# Reshaping a minibinder against a cellobiose-specific IIB protein

The target is the cellobiose-specific IIB component of a phosphotransferase system, the machinery bacteria use to import and phosphorylate sugars. The site combines two loops with the neighboring helices, and the binder is a 69-residue minibinder that faces it with two helices of its own.

Target sequence: MKLLLACAAGMSTSILVKKINDAALDEGIEIAVQAVPVTEALEIGNAWDVVLLGPQVAFKLKQFQETLNVPVAVIPSMDYARGDGEAVLEFAHEMYNDSK

Starting binder sequence: SIEELEARLERILRRIEQYQMMILNLEDQGEGEEEEELLDIALEKFLEAVDEYNEIGEEYEEEIAAANQ

Modelled complex:
Amino acid sequence: MKLLLACAAGMSTSILVKKINDAALDEGIEIAVQAVPVTEALEIGNAWDVVLLGPQVAFKLKQFQETLNVPVAVIPSMDYARGDGEAVLEFAHEMYNDSK
Amino acid sequence: SIEELEARLERILRRIEQYQMMILNLEDQGEGEEEEELLDIALEKFLEAVDEYNEIGEEYEEEIAAANQ
């Protein structure tokens, strides 16, 4: 699964990426995860399997869903705040499986 | 103005990141009732700043759309 995170920018997104990769390793799941600014995510998102928005950019959700052909959702604020890589991985994986 | 909205967004984003780092550090410590109270405050402040960022972000995009007329 190729997972793209769209953020406003910041070091905290790098930590979440690491925690998602750690969770995937522990579960034996192959994943590619990258975090980019929202403007870049809108440009490249169709090359990914799932796009997740940081909660600070939730206001862009409709634009992403109208522009991209892949599943787009907002990371739950508490999962983002706590850096809960396992919860975010599970959320993304459910979106991926539902989209086929 | 667009420049004023951009400056506000940048300041709010820095606050969001500061509160998130506080949350992550406090969860790593995981000690005492004082740390738990600080975590609750940091979470509340994080959520408030996120809401503000979204509100200003919508306003910013409306101004950009108007300027492209």
């Amino acid at each position: 699964m190729k997972l793209l995170l769209a953020c406003a920018a910041g070091m905290s997104t790098s930590i979440l990426v690491k925690k998602i990769n750690d969770a995937a390793l522990d579960e034996g799941i192959e994943i590619a995860v990258q975090a980019v600014p929202v403007t870049e995510a809108l440009e490249i998102g169709n090359a990914w399997d799932v796009v997740l928005l940081g909660p600070q950019v939730a206001f862009k959700l409709k634009q992403f869903q109208e522009t991209l052909n892949v599943p787009v959702a907002v990371i739950p604020s508490m999962d983002y705040a706590r850096g809960d890589g396992e919860a975010v991985l599970e959320f993304a994986h459910e979106m991926y499986n539902d989209s086929k | 103005s667009i420049e004023e909205l951009e400056a506000r967004l940048e300041r709010i984003l820095r606050r969001i990141e500061q509160y998130q780092m506080m949350i992550l550090n406090l969860e790593d410590q995981g000690e005492g009732e004082e740390e738990e109270e600080l975590l609750d405050i940091a979470l509340e402040k994080f959520l408030e700043a996120v809401d503000e960022y979204n509100e200003i972000g919508e306003e910013y995009e409306e101004e950009i759309a108007a300027a492209n007329q």

At the start, the binder's first helix meets target A8, S12, I15 and Y80 to R82. Its second helix runs past target M78, Y80 and A81, then along the stretch from P55 to K60.

All structures and binding outcomes here are computed, not measured. Each trial mutates the working design, meaning the best one so far, and is compared with it. Mutations always refer to binder residues.

## Trial 1: L13->A/Y53->F/E61->R

In the starting binder, L13 rests against target A8, and Y53 against A8, Q56 and F59. E61 touches target F59 and forms a salt bridge with K60. The three mutations together are predicted to weaken binding, so the starting binder remains the working design.

A13 has no steady contact, F53 keeps only Q56 and F59, and R61 just grazes F59. Binder N54 and E58 also stop packing against F59, although E17 gains hydrogen bonds to target M11 and S12. Replacing an acid with a positive charge beside target K60 is a plausible cost, but the lost packing may matter too.

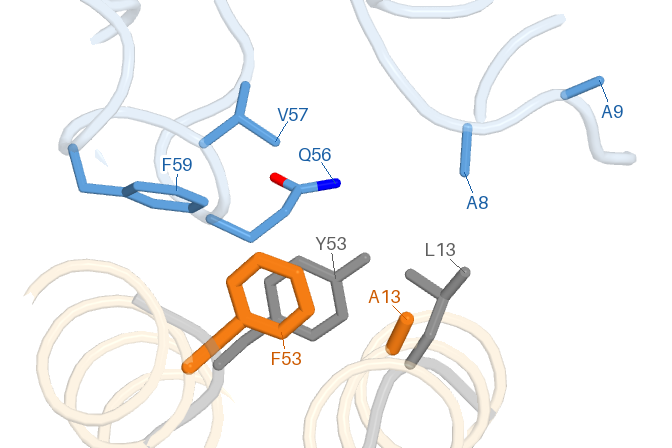
Y53->F and L13->A near target A8, Q56 and F59, with old side chains in gray, new ones in orange and target residues in blue. Dashes in these pictures mark polar contacts in a single prediction; the discussion ignores those that don't recur across predictions.

## Trial 2: Q20->N/E55->R/E61->D

Binder Q20 lies against target S12, Y80 and A81, hydrogen bonding to S12 and the Y80 backbone. E55 has no steady contact, and E61 pairs with target K60 beside F59. The predicted direction of binding is upward, and this variant becomes the working design.

The shorter N20 stays against S12 and now hydrogen bonds to the A81 backbone. D61 keeps the K60 salt bridge without packing on F59, while R55 makes no steady contact. Binder Y53 leaves target A8, and E17 forms hydrogen bonds to S12 and the backbones of M11 and S12. A shorter amide may seat the first helix better, though no mutation is tested alone. The E17 bonds also appear in trial 1, so they do not guarantee a gain.

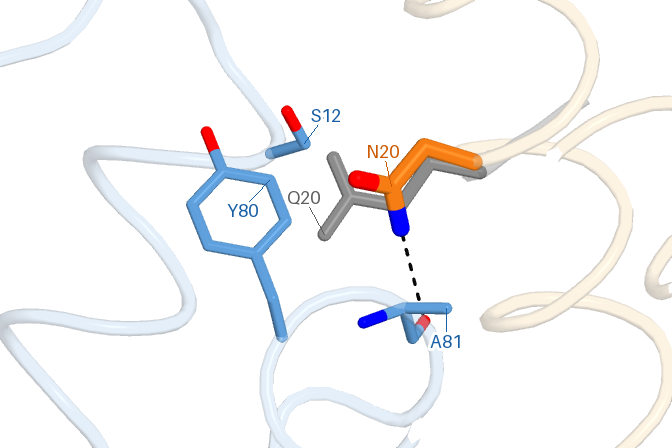
Q20->N beside target S12, Y80 and A81.

## Trial 3: E17->P/L24->M

Binder E17 supplies those hydrogen bonds to target M11 and S12, and L24 packs against S12, I15 and R82. In the model, the pair leaves a much weaker binder and is discarded.

P17 merely touches M11, M24 retains only I15, and binder M21 loses target M11. Proline cannot replace glutamate's hydrogen bonds and tends to distort a helix, which makes it the likelier cause. The reduced packing at position 24 may add to the loss.

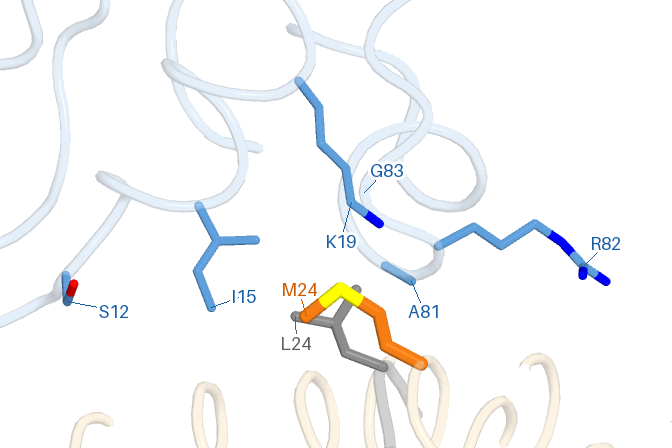
L24->M among target S12, I15 and R82.

## Trial 4: I23->V/E27->L

Binder I23 touches target A81, while E27 lies along target R82 and forms a salt bridge with it. I23->V/E27->L strengthens predicted binding, and both mutations enter the working design.

The salt bridge is gone, and both V23 and L27 pack against R82. Arginine has a hydrocarbon stem beneath its charged tip, and covering that stem may be worth more than an ion pair exposed to water. The gain belongs to the two mutations jointly.

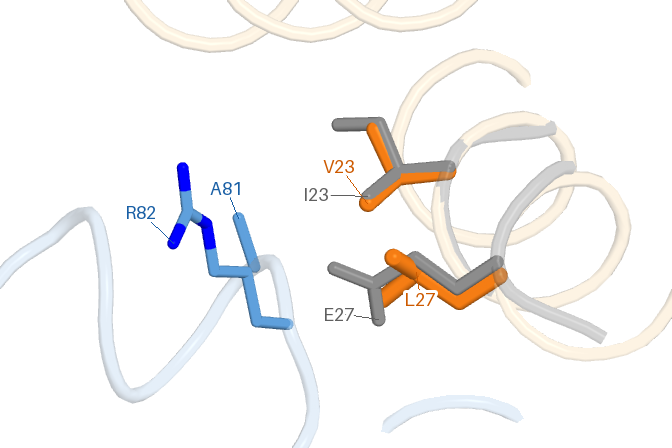
I23->V and E27->L beside target A81 and R82.

## Trial 5: E35->T/I64->V

Binder E35 and I64 sit in the second helix with no steady target contact. The substitutions are neutral for predicted affinity and are not kept. T35 and V64 also stay clear of the target, which probably explains the lack of effect.

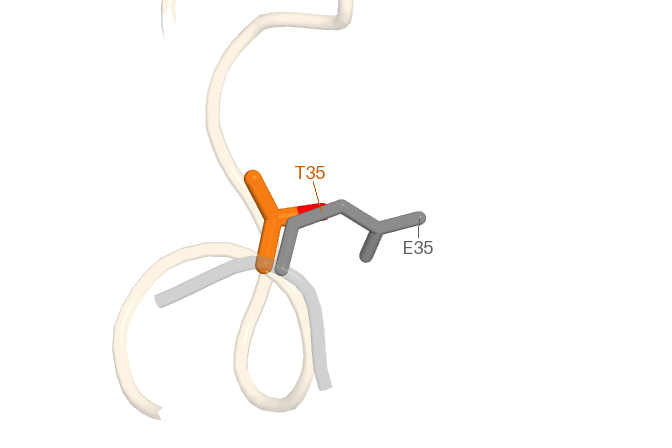
E35->T, with no target residue near enough to draw.

## Trial 6: D51->A/Y53->A

Binder D51 makes no steady contact, whereas Y53 packs against target Q56 and F59. These mutations leave computed binding about as it is, and the working design stands.

A51 remains out of contact, and A53 only brushes Q56 and F59. Binder L13 and I16 now reach Q56, and E17 touches target G10. Meanwhile, V23 loses target R82 and N54 loses its bond to the Q56 backbone. The tyrosine ring appears dispensable, perhaps because the first helix takes over some of its packing.

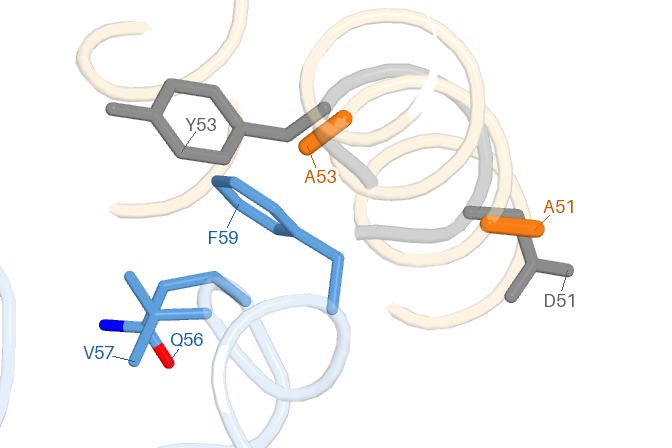
Y53->A and D51->A, shown with target Q56, V57 and F59.

## Trial 7: E48->A/Y53->A/E62->R

Here the loss of binder Y53, which covers target Q56 and F59, comes with mutations at E48 and E62, neither in steady contact. Predicted binding moves in no clear direction, so nothing is carried forward.

A48 and R62 stay off the target. Again A53 hardly reaches it, binder L13 and I16 move onto Q56, and the V23 contact and the N54 bond to Q56 drop out. N54 also gains packing against target A58. The repeat supports the idea that neighbors can compensate for the ring.

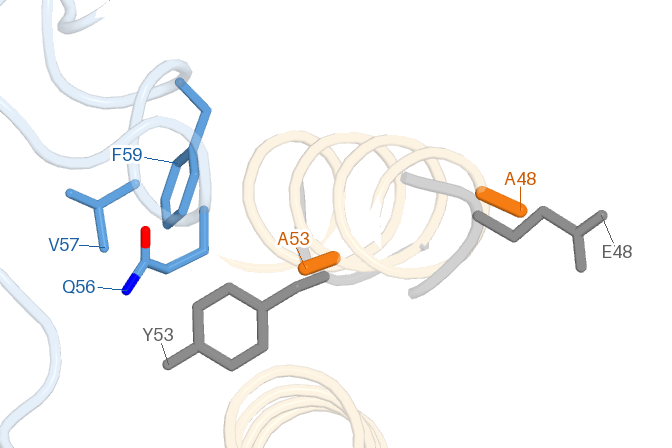
Y53->A and E48->A, shown with target Q56, V57 and F59.

## Trial 8: E3->P/D51->A

Neither binder E3 nor D51 holds a steady target contact. The mutations leave an about equally good binder in the model and are set aside. Neither new residue engages the target. Proline is probably tolerated here because a helix's first turn does not need the backbone NH that proline lacks.

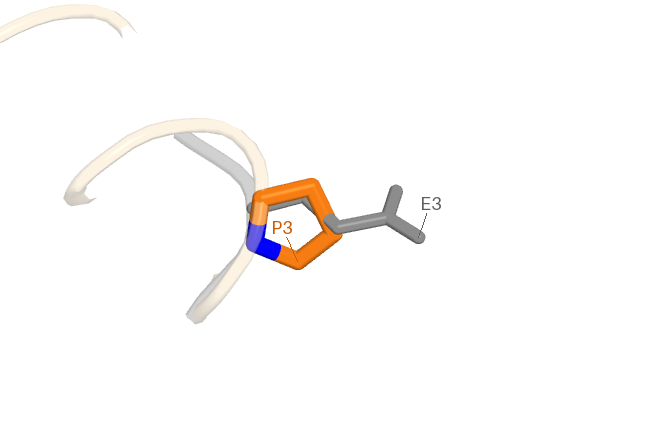
E3->P, with no target residue close enough to show.

## Trial 9: R8->E/E35->T

Binder R8 and E35 both lie outside the interface. R8->E/E35->T leaves predicted binding essentially unchanged, and the working design stays. The replacements make no steady contact either, so even a charge reversal seems to matter little this far from the target.

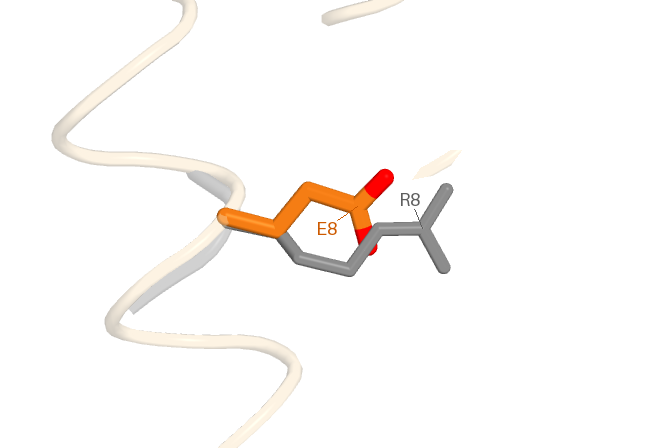
R8->E, too far from the target for any of its residues to be drawn.

## Trial 10: E3->P/M22->E/E36->N

Binder E3, M22 and E36 have no steady target partners. The substitutions are about neutral for modelled affinity and are not retained. The new residues find no partners either. Elsewhere, binder E17 gains target G10 and V23 loses R82, shifts that appear to carry little net weight.

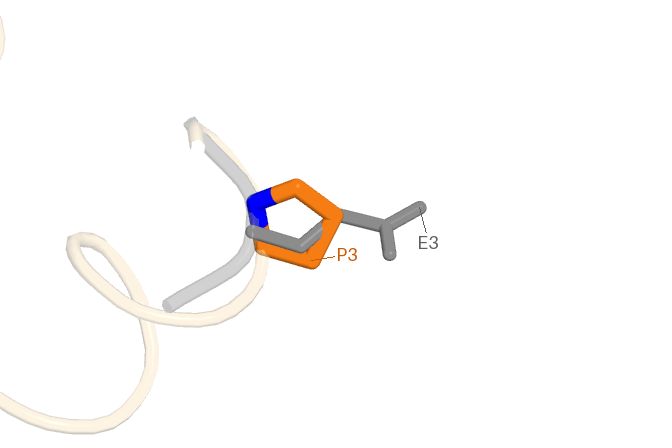
E3->P, with no target residue in drawing range.

## Trial 11: E17->Q/L24->Y/D61->E

Binder E17 hydrogen bonds to target M11 and S12, L24 packs against S12, I15 and R82, and D61 pairs with K60. Binding is predicted to stay about as it is, so the working design holds.

Q17 packs against M11 and S12 and keeps a bond to the S12 backbone. Y24 covers target I15, R82 and G83, while E61 keeps the salt bridge and touches F59. Binder L13 gains target G10 and M11, and I16 gains M11, but N20 loses S12 and M21 loses M11. Each replacement preserves some of its predecessor's role, which may explain the contrast with trial 3, although gains and losses could also cancel.

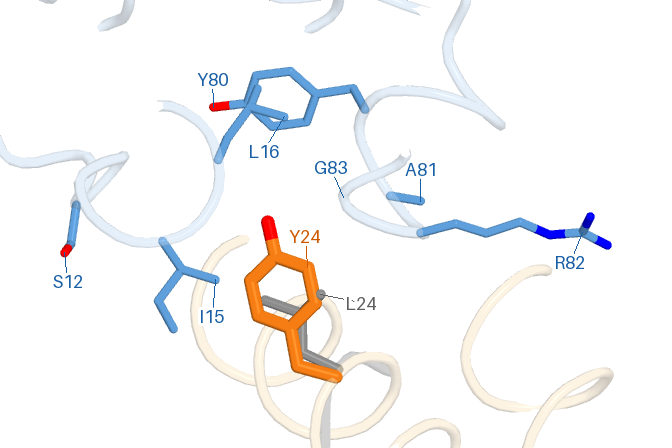
L24->Y among target S12, I15, R82 and G83.

## Trial 12: V50->H/Y53->S/E58->M

Binder V50 sits against target P55 and Q56, Y53 covers Q56 and F59, and E58 only skims F59. Predicted binding falls sharply, and the variant is dropped.

H50 still touches P55 and Q56, both H50 and S53 hydrogen bond to the Q56 backbone, and M58 packs against F59. Despite these and other new contacts, binder N54 loses its bond to Q56, F46 loses target Y80, and V23 loses R82. Since alanine is tolerated at position 53, suspicion falls on a bulky, polar histidine crowding valine's place. S53 and M58 cannot be ruled out.

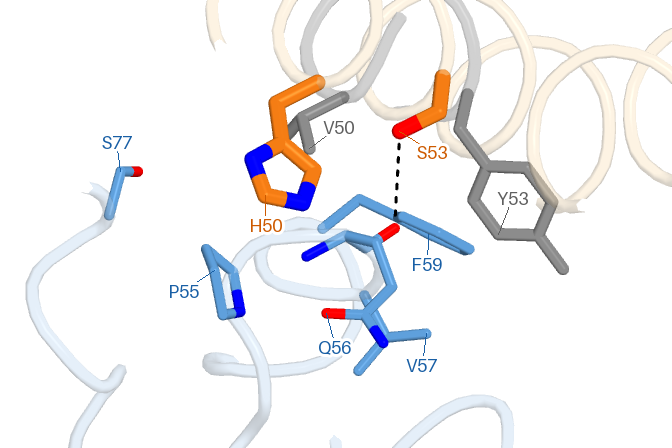
V50->H and Y53->S beside target P55, Q56 and F59.

## Trial 13: E36->N/Y60->K

Binder E36 and Y60 make no steady contact with the target. The modelled result is a binder about as good as the working design, which stays in place. N36 and K60 of the binder likewise remain outside the interface, consistent with the flat outcome.

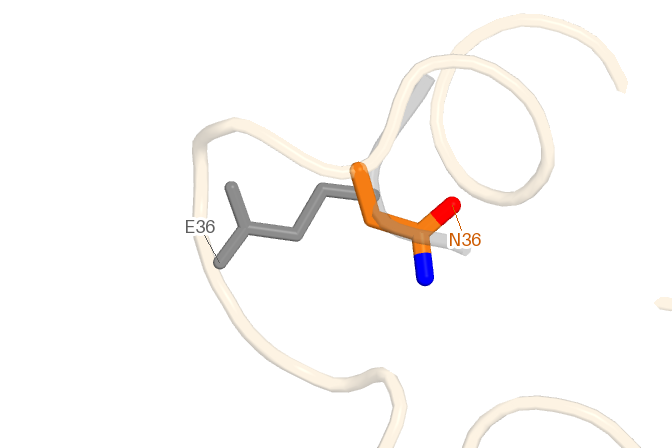
E36->N, with no target residue near enough to show.

## Trial 14: F46->S/V50->E/N54->H

Binder F46 packs against target Y80 and A81, and V50 against P55 and Q56. N54 touches target F59 and hydrogen bonds to the backbones of P55, Q56, A58 and F59. The triple mutation greatly weakens predicted binding and is not kept.

The model cannot place this variant on the target with confidence, so its contacts are unknown. Losing an aromatic ring, putting a charge in a nonpolar spot and replacing a well-connected amide could each be costly. Their shares cannot be separated.

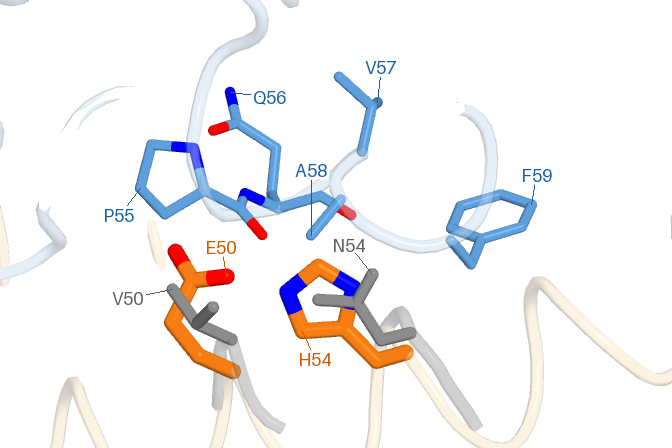
N54->H and V50->E laid onto the working design's pose, beside target P55, Q56, A58 and F59.

## Trial 15: E3->P/E34->D

Binder E3 and E34 lack steady target contacts. The substitutions are roughly neutral for predicted affinity, and the working design is unchanged. P3 and D34 remain off the interface. Binder E17 picks up target G10 and D61 picks up F59, without evident benefit.

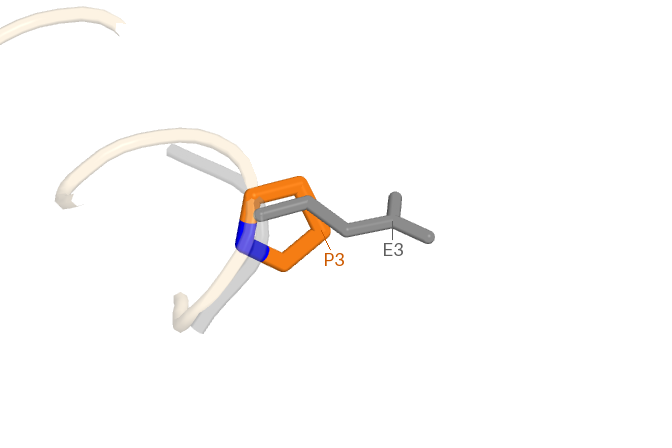
E3->P, with no target residue close enough to be drawn.

## Trial 16: I12->V/Q18->G/F46->W

Binder I12 and Q18 have no steady contacts, while F46 rests on target Y80 and A81. Computed binding stays about level, so these mutations are not adopted.

V12 and G18 stay clear of the target. W46 keeps Y80 and A81 and extends to P55, S77 and M78, while binder V23 loses target R82. There seems to be room for a larger ring, though the broader contact brings no net gain in this combination.

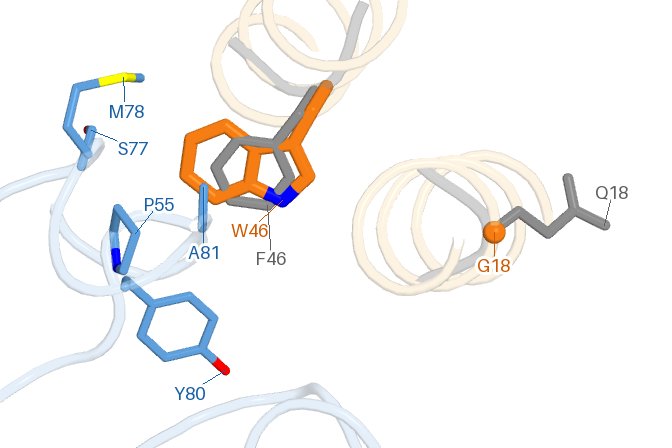
F46->W and Q18->G, shown with target P55, S77, M78, Y80 and A81.

## The final design

The best design is the one from trial 4, carrying Q20->N/I23->V/E27->L/E55->R/E61->D. It is predicted to bind far better than the starting binder, and its interface is modelled with confidence.

Final binder sequence: SIEELEARLERILRRIEQYNMMVLNLLDQGEGEEEEELLDIALEKFLEAVDEYNRIGEEYDEEIAAANQ

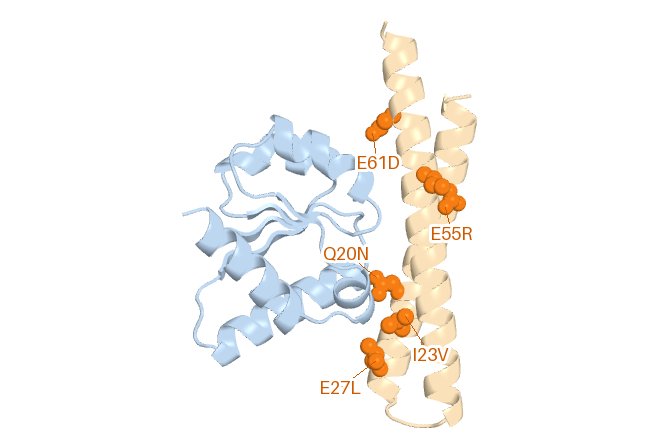
The final complex, with the target in pale blue, the binder in pale orange and side chains that differ from the start as orange spheres.

## What the target wants from a binder

On the binder's first helix, the predictions favor hydrogen-bonding side chains around target M11 and S12: glutamate, or possibly glutamine, at position 17, and asparagine at 20, which also reaches the A81 backbone. Next to these they favor a nonpolar surface, with M21 and L24 against target I15, and V23 and L27 along target R82, where a salt bridge appears unnecessary.

On the second helix, the favored arrangement is an aromatic ring at 46 over target Y80 and A81, a small nonpolar residue at 50 against P55 and Q56, and asparagine at 54 bonding to the backbone from P55 to F59. An acid at 61 suits target K60. Binder L43 touches target M78 but is untested, and the ring at 53 can give way to alanine.

The predictions argue against proline at 17, a positive charge at 61, bulky polar or charged residues at 50, and replacing F46, V50 and N54 together. Each of these lessons rests on mutations made in combination. Variants that change only positions outside the interface make little predicted difference, and extra contacts alone do not promise better modelled binding.